The target, a DUF1573 domain-containing protein from a Betaproteobacteria bacterium, had this sequence: MGLGLVAHAASGFSLTGIDPDLKSYPLQSAEFGRLDIRAGWVDGAPERMVFEIRNPLAAPVHCASVQLDLRDRGRVIRGLEPAVWVPANQLRRSGLRPLRKEEVKQFSLVCTCLRRSDKGPCEAPLKP

The starting design, a helical minibinder of 94 residues, had this one: INEGDLWVLFLEYLIRELEKALKAGDAEKFRFTLRMARIALREFRRYLRRQRRRIDAGESEEVDRRKLRRYRRARRRARRIIRRLEREFRRAQQ

Co-folded model of the target and the binder:
């Protein structure tokens, strides 16, 4: 992988205006635990699962999918409809369908933030 | 920074996770991460379609046509890499 890496190091960053040291990482357990996630199903539409995500962190988080343990299919991943970017101290809503309450044993949102290393703090993105 | 930049960074993360799972021989992790990558590619395409409509309507303030083109290029590149990793995974499963 020697010479091919030079292109990766130089070319991607300048187009986005993002600090090259900031990368997307999954939230650490403590960070994820601080999110206020409420989930349920819509009355009158039992195949509509809904999520409400409040982000008390000082940096934005991105939630694009959900891991589901399904009673008759095991572990699957579904995309949120829509995927949401939740700014610091704000709330966003999302969901997915069709998915009935009886099908779901457990769920866990898949969310990320920007940070400089897999153990560093979530950071606010830089403006261009 | 806007949502498109976050999508690109997320795809890069998923590619790193696929590479790690492949090197570790962790088939379960690879399959799970691949499903996330497919979802991400689909949702990013939907996001880009929405941005194109906003640009065409003269309503976009975050993404211009140049940036949209760059995002599309990044998505296509990510998809090619993910497909290559999938082929390598299938070969390793024989």
């Amino acid at each position: 992988m020697g010479l091919g890496l030079v292109a990766h190091a130089a070319s991607g960053f300048s187009l986005t205006g993002i600090d090259p040291d900031l990368k997307s990482y999954p939230l650490q357990s403590a960070e994820f635990g601080r999110l206020d996630i409420r989930a349920g199903w819509v009355d009158g539409a039992p195949e509509r699962m809904v999520f409400e995500i409040r982000n008390p962190l000082a940096a934005p988080v991105h939630c694009a999918s959900v891991q589901l343990d399904l009673r008759d299919r095991g572990r699957v991943i579904r995309g949120l409809e829509p995927a949401v970017w939740v700014p610091a101290n704000q709330l966003r809503r999302s969901g997915l369908r069709p998915l009935r309450k009886e099908e779901v044993k457990q769920f866990s949102l898949v969310c990320t933030c920007l940070r400089r290393s897999d153990k560093g703090p979530c950071e606010a993105p830089l403006k261009p | 920074i806007n949502e498109g930049d976050l999508w690109v960074l997320f795809l890069e993360y998923l590619i790193r996770e696929l590479e790690k799972a492949l090197k570790a021989g962790d088939a379960e992790k690879f399959r799970f991460t691949l499903r996330m990558a497919r979802i991400a590619l689909r949702e990013f395409r939907r996001y880009l379609r929405r941005q194109r409509r906003r640009i065409d309507a003269g309503e976009s303030e975050e993404v211009d046509r140049r940036k949209l083109r760059r995002y599309r290029r990044a998505r296509r590149r990510a998809r090619r890499i993910i497909r290559r990793l999938e082929r390598e995974f299938r070969r390793a499963q024989q």

The site on the target spanned a helical stretch near the N-terminus, several strands and the neighbouring loops. The helical part was largely nonpolar, with Leu5, Val6 and Phe13. The strands offered small side chains such as Ser24, Ala64 and Thr112 alongside larger ones such as His62, Arg75, Ile77, Trp85 and Leu114, while the loops contributed Leu3, Ile18 and Leu80, among others. All structures and reported effects on binding came from computation, not from experiment.

The starting design, which could not be placed on the target with confidence, served as the first parent sequence. Each candidate was compared with the parent sequence of the time and replaced it only if predicted to bind better.

The first candidate carried R84Q, in the binder's third helix, and computed binding stayed about level. Glutamine removed a positive charge from an arginine-rich stretch while keeping it polar. Neither version settled into a dependable pose, so there were no contacts to compare, and the swap was not kept.

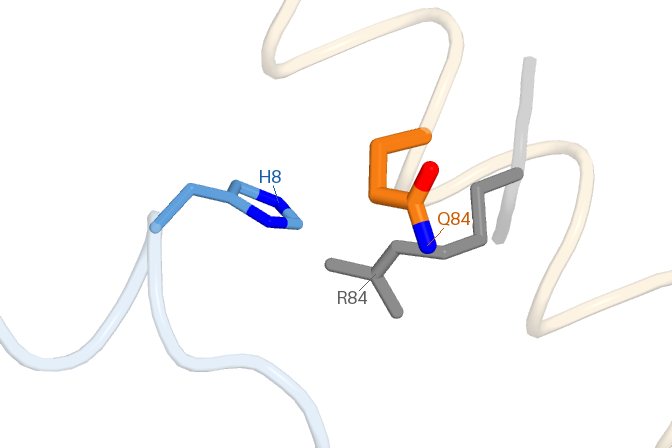
R84Q near target His8, with the old side chain in gray, the new one in orange and the target's residues in blue. Here and below, any dashes link polar atoms that lie close in one sampled model; some don't hold up in repeat predictions, and the text doesn't count them.

E43T, in the second helix, was predicted to make little difference. It exchanged a flexible acid for a short, branched, neutral side chain. With the binder's placement still uncertain, the result said little about what this position needed, and the parent sequence stood.

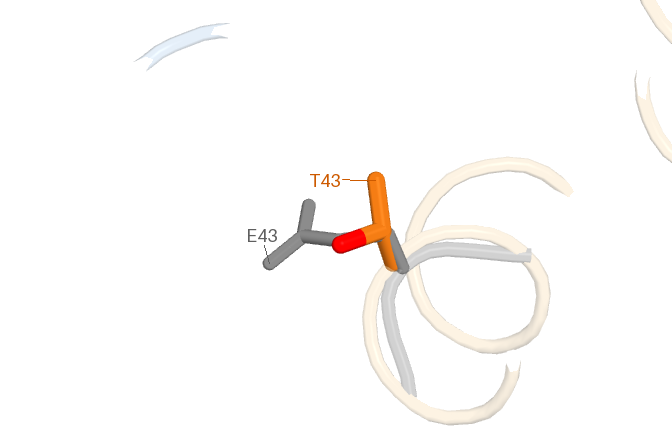
E43T, with the old binder laid onto the new pose and no target residue close enough to be drawn.

With F32E, also in the second helix, computed binding went up. The design with Phe32 had lacked a reliable pose, but this one had one, in which the binder's Glu32 formed a salt bridge with target Arg75 and lay against target Ile77. Glutamate plausibly suited that pairing because its carboxylate could meet the arginine while its methylene groups covered the isoleucine. A phenyl ring could offer nonpolar surface but no complementary charge. This candidate became the parent sequence.

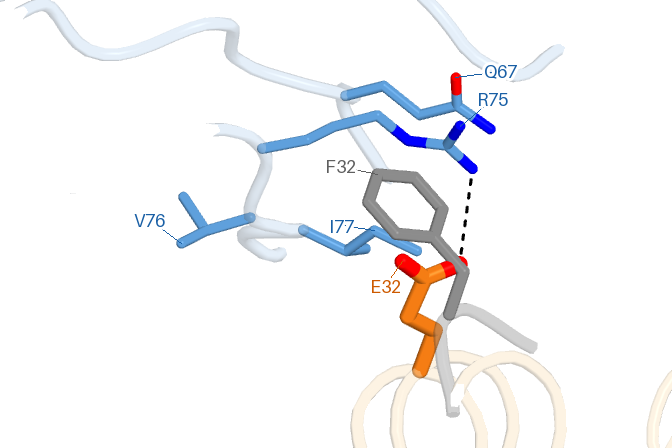
F32E beside target Gln67, Arg75, Val76 and Ile77.

Y13Q, in the first helix, was expected to hurt binding. The binder's Tyr13 had rested on target Ser24 and Pro26, and with glutamine there the model no longer found a convincing placement for the binder. Aromatic rings stack well against proline, and a flexible amide probably could not replace that broad, flat surface. Tyrosine was retained.

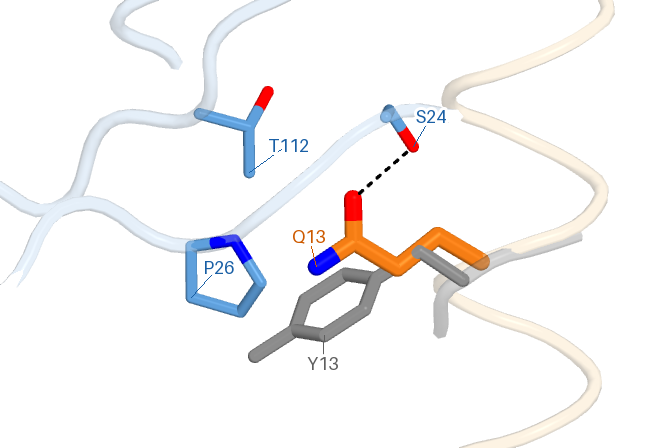
Y13Q with target Ser24, Pro26 and Thr112.

The next candidate combined E3M and E43Q and was predicted to boost binding greatly. In the first helix, Glu3 had only grazed target Trp85, whereas Met3 settled against it, as a pliable nonpolar chain can on an indole ring. In the second helix, Glu43 had made no lasting contact, whereas Gln43 hydrogen-bonded to the backbone of target Ala64 and Leu80. An amide can donate hydrogen bonds as well as accept them, which may have let it engage backbone groups that a carboxylate could not.

The pose also shifted, bringing the binder's Ala74 onto target Phe13 and taking its Val8 off target Leu15. Both swaps made chemical sense, but neither was tested alone, so the credit belonged to the pair. Both entered the parent sequence.

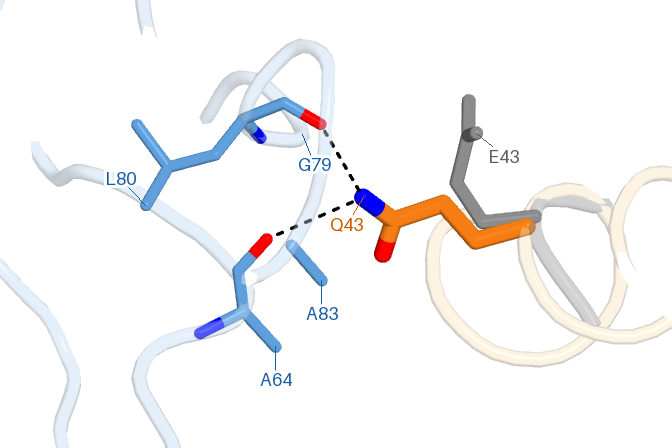
E43Q near target Ala64, Gly79, Leu80 and Ala83, with the old binder laid onto the new pose.

L9A left computed binding essentially unchanged. The binder's Leu9, in the first helix, had leaned on target Leu15 and Leu114, while alanine only brushed target Ser24 and Leu114. Elsewhere, the binder's Ala78 gained contact with target Phe13. That may have offset the loss, or the leucine may have contributed less than its contacts suggested. The swap was not carried forward.

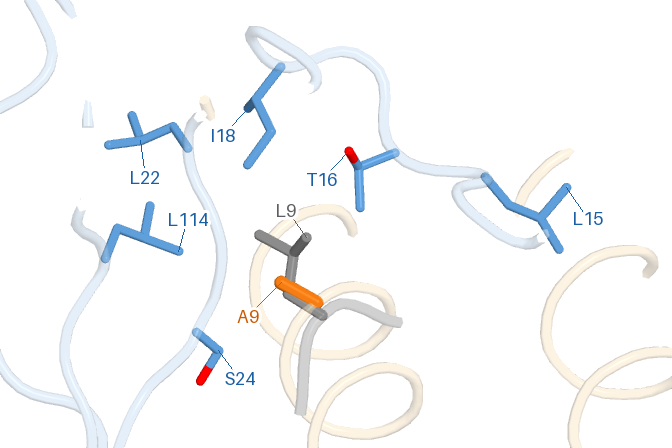
L9A among target Leu15, Ile18, Leu22, Ser24 and Leu114.

R84Q was then tried in the current parent sequence and was expected neither to help nor to hurt. Arg84 had no persistent partner on the target, and Gln84 came only lightly against target Leu5. The binder's Val8 picked up target Leu15, its Arg77 reached target Gly12, and its Ala78 met target Phe13. These additions brought no predicted gain, a reminder that more contacts need not mean a better interface. Arg84 stayed.

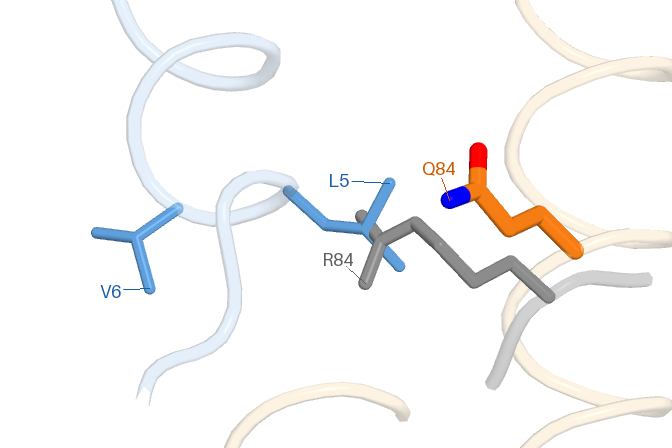
R84Q next to target Leu5 and Val6.

Computed binding went down when R16V and A74V were made together. The binder's Arg16 had lain along target Lys23 and hydrogen-bonded to the backbone of target Ser24. Valine, short and without a polar group, kept neither interaction. In the third helix, Val74 touched target Phe13 just as Ala74 had, and the overall pose moved. Losing the arginine's reach was the more visible explanation, though the extra bulk at position 74 could also have contributed. Both swaps were dropped.

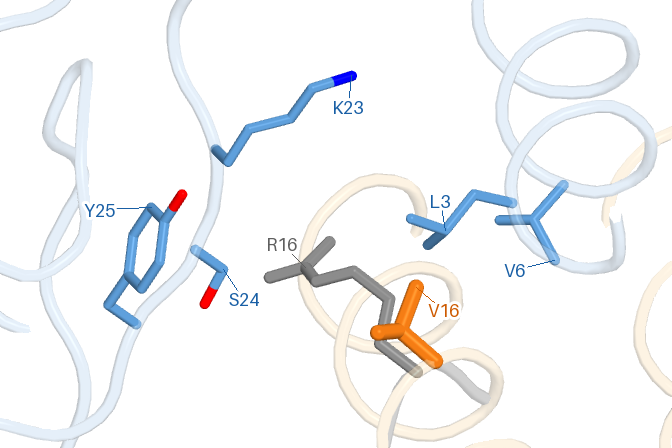
R16V with target Leu3, Val6, Lys23, Ser24 and Tyr25.

The pairing of L9Q and R16E was predicted to diminish binding sharply. The parent's contacts from Leu9 to target Leu15 and Leu114, and from Arg16 to target Lys23 and Ser24, gave way to a model with no trustworthy pose. Glutamine may have been too polar for a spot between leucines, and glutamate could not donate the hydrogen bond that arginine had. An acid near target Lys23 might have looked attractive on charge alone, but it did not rescue this combination. The two effects could not be separated, and neither swap was kept.

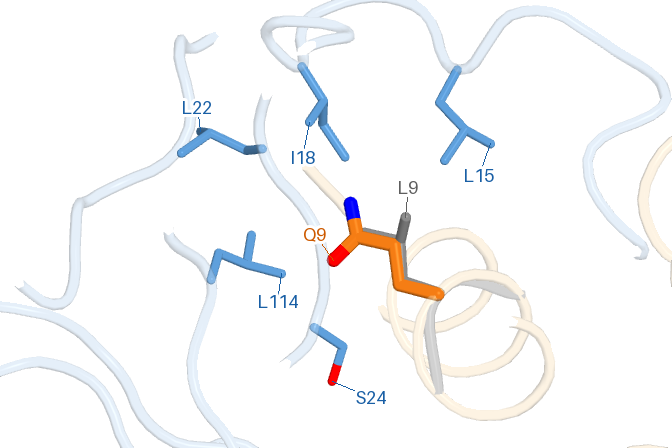
L9Q laid onto the earlier design's pose, near target Leu15, Ile18, Leu22, Ser24 and Leu114.

F10Y, in the first helix, was expected to help binding. The binder's Phe10 had sat against target His62, Ala64 and Thr112, and Tyr10 kept those same neighbours as the pose shifted. A hydroxyl on the ring may have suited this partly polar patch, but no new hydrogen bond appeared, so the contacts did not explain the gain. The swap joined the parent sequence.

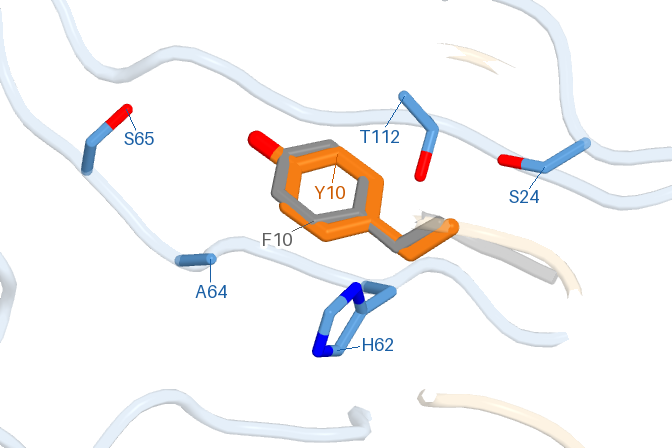
F10Y against target Ser24, His62, Ala64, Ser65 and Thr112.

R77K had no appreciable effect on predicted binding. The swap preserved a long, positive side chain in the binder's third helix, and neither residue engaged the target consistently. The binder's Ile1 lost its contact with target Trp85 at no evident cost. The parent sequence was left as it was.

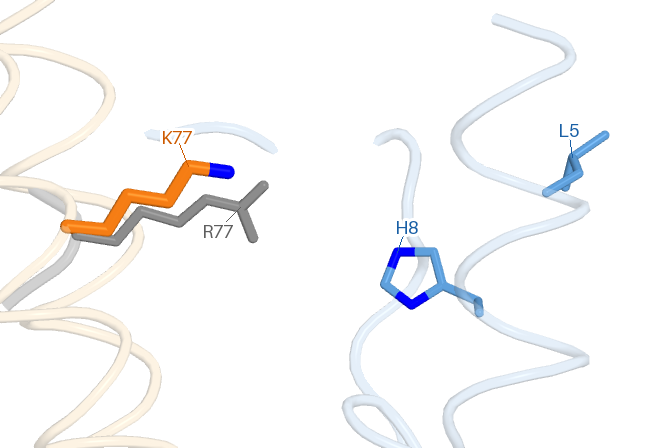
R77K in the vicinity of target Leu5 and His8.

When D5Q accompanied R77K, computed binding fell. The binder's Asp5 had touched target Leu15 and Ile18, but Gln5 kept only Ile18, and Lys77 now reached target Leu15. Because R77K alone had been neutral in the same parent sequence, D5Q was the likelier cause, whether by itself or in combination. The shorter aspartate may have fitted this loop better, and its negative charge may have stabilised the N-terminal end of the binder's first helix. Neither swap was adopted.

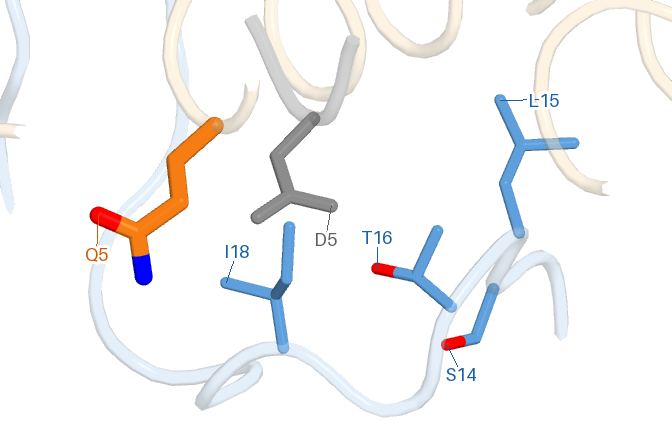
D5Q beside target Ser14, Leu15, Thr16 and Ile18.

L9A, repeated now that Tyr10 was present, again left computed binding about where it was. Leu9 had nestled against target Leu15, Ile18 and Leu114, whereas Ala9 made only glancing contact with target Ile18, Ser24 and Leu114. The binder's Ile1 also came away from target Trp85. Tolerance of alanine in two backgrounds suggested that bulk at position 9 was dispensable, although leucine remained in the parent sequence.

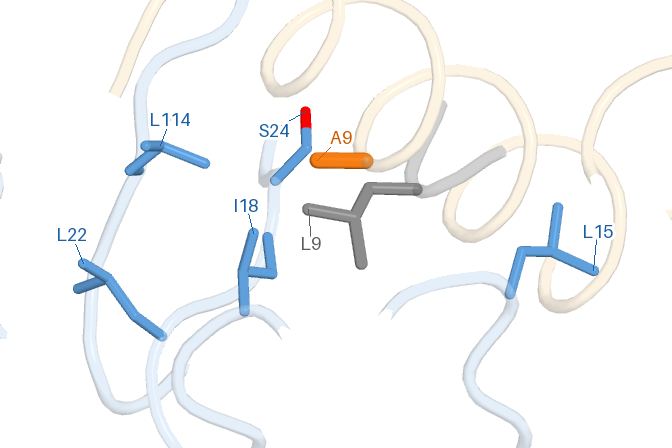
L9A surrounded by target Leu15, Ile18, Leu22, Ser24 and Leu114.

E19M together with E61A was predicted to bind about as well as the parent sequence. The binder's Glu19 had found no regular partner, while Met19 reached target Leu3 and Val6, a natural nonpolar match. Position 61, in a binder loop, stayed clear of the target as either residue. The binder's Glu12 gained contact with target Phe13, and its Ile1 lost target Trp85. The new contacts yielded no net benefit, and the pair was set aside.

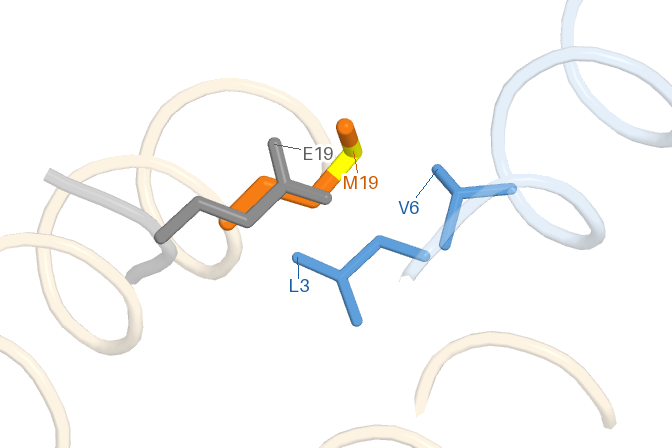
E19M facing target Leu3 and Val6.

A candidate with L9I and Y13N was expected to hurt binding severely. The binder's Ile9 retained target Ile18 and Leu114, trading Leu15 for Lys23 and Ser24. Its Asn13 touched only target Ser24, giving up the contacts Tyr13 had made with Pro26 and Thr112.

The pose shifted, and the binder's Glu12 met target Leu15 and hydrogen-bonded to its backbone. However, the binder's Arg16 came close to the like charge of target Lys23, and its Ile1, Glu32 and Ile39 lost their hold on target Trp85, Ile77 and Gly79, respectively. Given the earlier Y13Q result, removal of the ring was a likely cause, though the branched isoleucine could have added to it. The parent sequence stood.

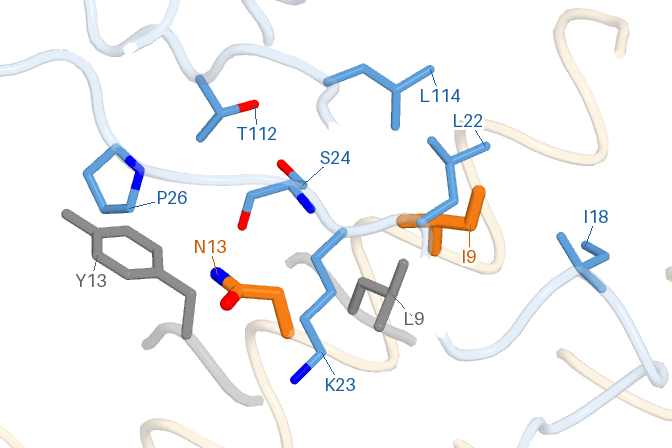
L9I and Y13N with target Ile18, Lys23, Ser24, Pro26, Thr112 and Leu114.

Combining L6V with E19M raised computed binding. The binder's Leu6 had contacted target Trp85 and Leu114, while the smaller valine kept Trp85 and met His62 instead of Leu114. The binder's Met19 lay against target Leu3, where Glu19 had made no stable contact, and its Trp7 gained target Ala64. Valine may have let the first helix sit more snugly on the strands. The neutral result for E19M with E61A pointed toward L6V, but that swap was never tried alone, so the gain belonged to the pair. Both were kept.

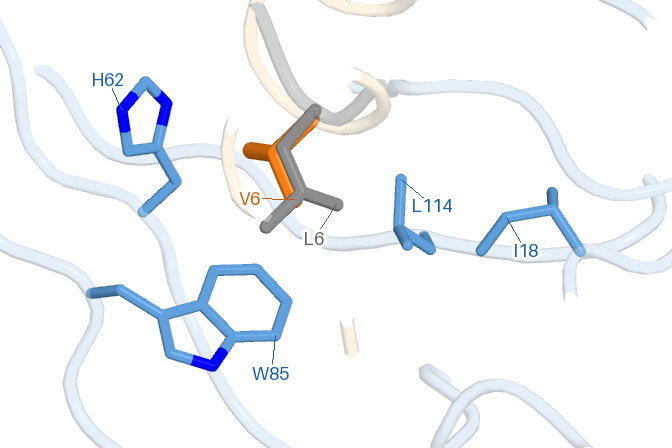
L6V among target Ile18, His62, Trp85 and Leu114.

That candidate was the best overall, carrying E3M, L6V, F10Y, E19M, F32E and E43Q. It had a confidently modelled interface and was predicted to bind far better than the starting design.

Its sequence was: INMGDVWVLYLEYLIRELMKALKAGDAEKFRETLRMARIALRQFRRYLRRQRRRIDAGESEEVDRRKLRRYRRARRRARRIIRRLEREFRRAQQ

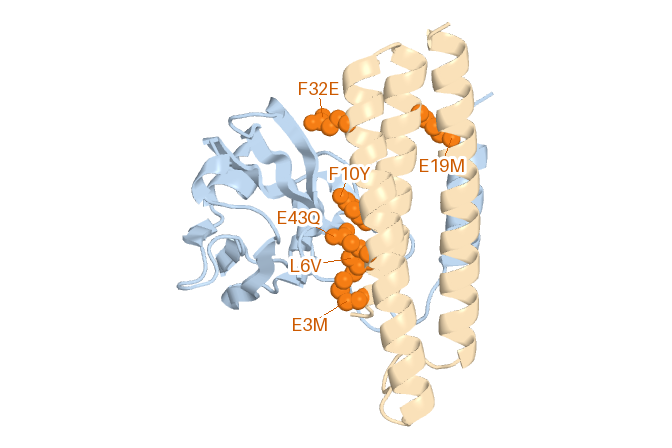
The whole final complex, with the target in pale blue, the binder in pale orange and the side chains that differ from the start as orange spheres.

The predictions favored a binder whose first helix laid aromatic and nonpolar side chains across the target's strands. Tyr13 over target Ser24, Pro26 and Thr112 and Tyr10 over target His62, Ala64 and Thr112 had direct support from single swaps. Methionine at 3 and valine at 6, both against target Trp85, and methionine at 19, against target Leu3, were favored only within pairs. The binder's Trp7 covered target His62, Ala64 and Ala83, and its Val8, Glu12 and Ala74 gathered around target Phe13.

On the second helix, the predictions favored specific polar partners: an acid at 32 for target Arg75, which in the final model also hydrogen-bonded to target Gln67, and an amide at 43 for the backbone of target Ala64 and Leu80. Between them, the binder's Met36 and Ile39 covered target Ile77, though neither was varied.

The predictions argued most clearly against replacing the binder's Tyr13 with an amide side chain. On weaker evidence from paired swaps, they also favored keeping its short, acidic Asp5 and its Arg16, a long hydrogen-bond donor to the backbone of target Ser24. Position 9 accepted leucine or alanine, while glutamine and isoleucine appeared only in pairs predicted to bind much worse. The swaps tried at peripheral binder positions 61, 77 and 84 offered no evident computed benefit.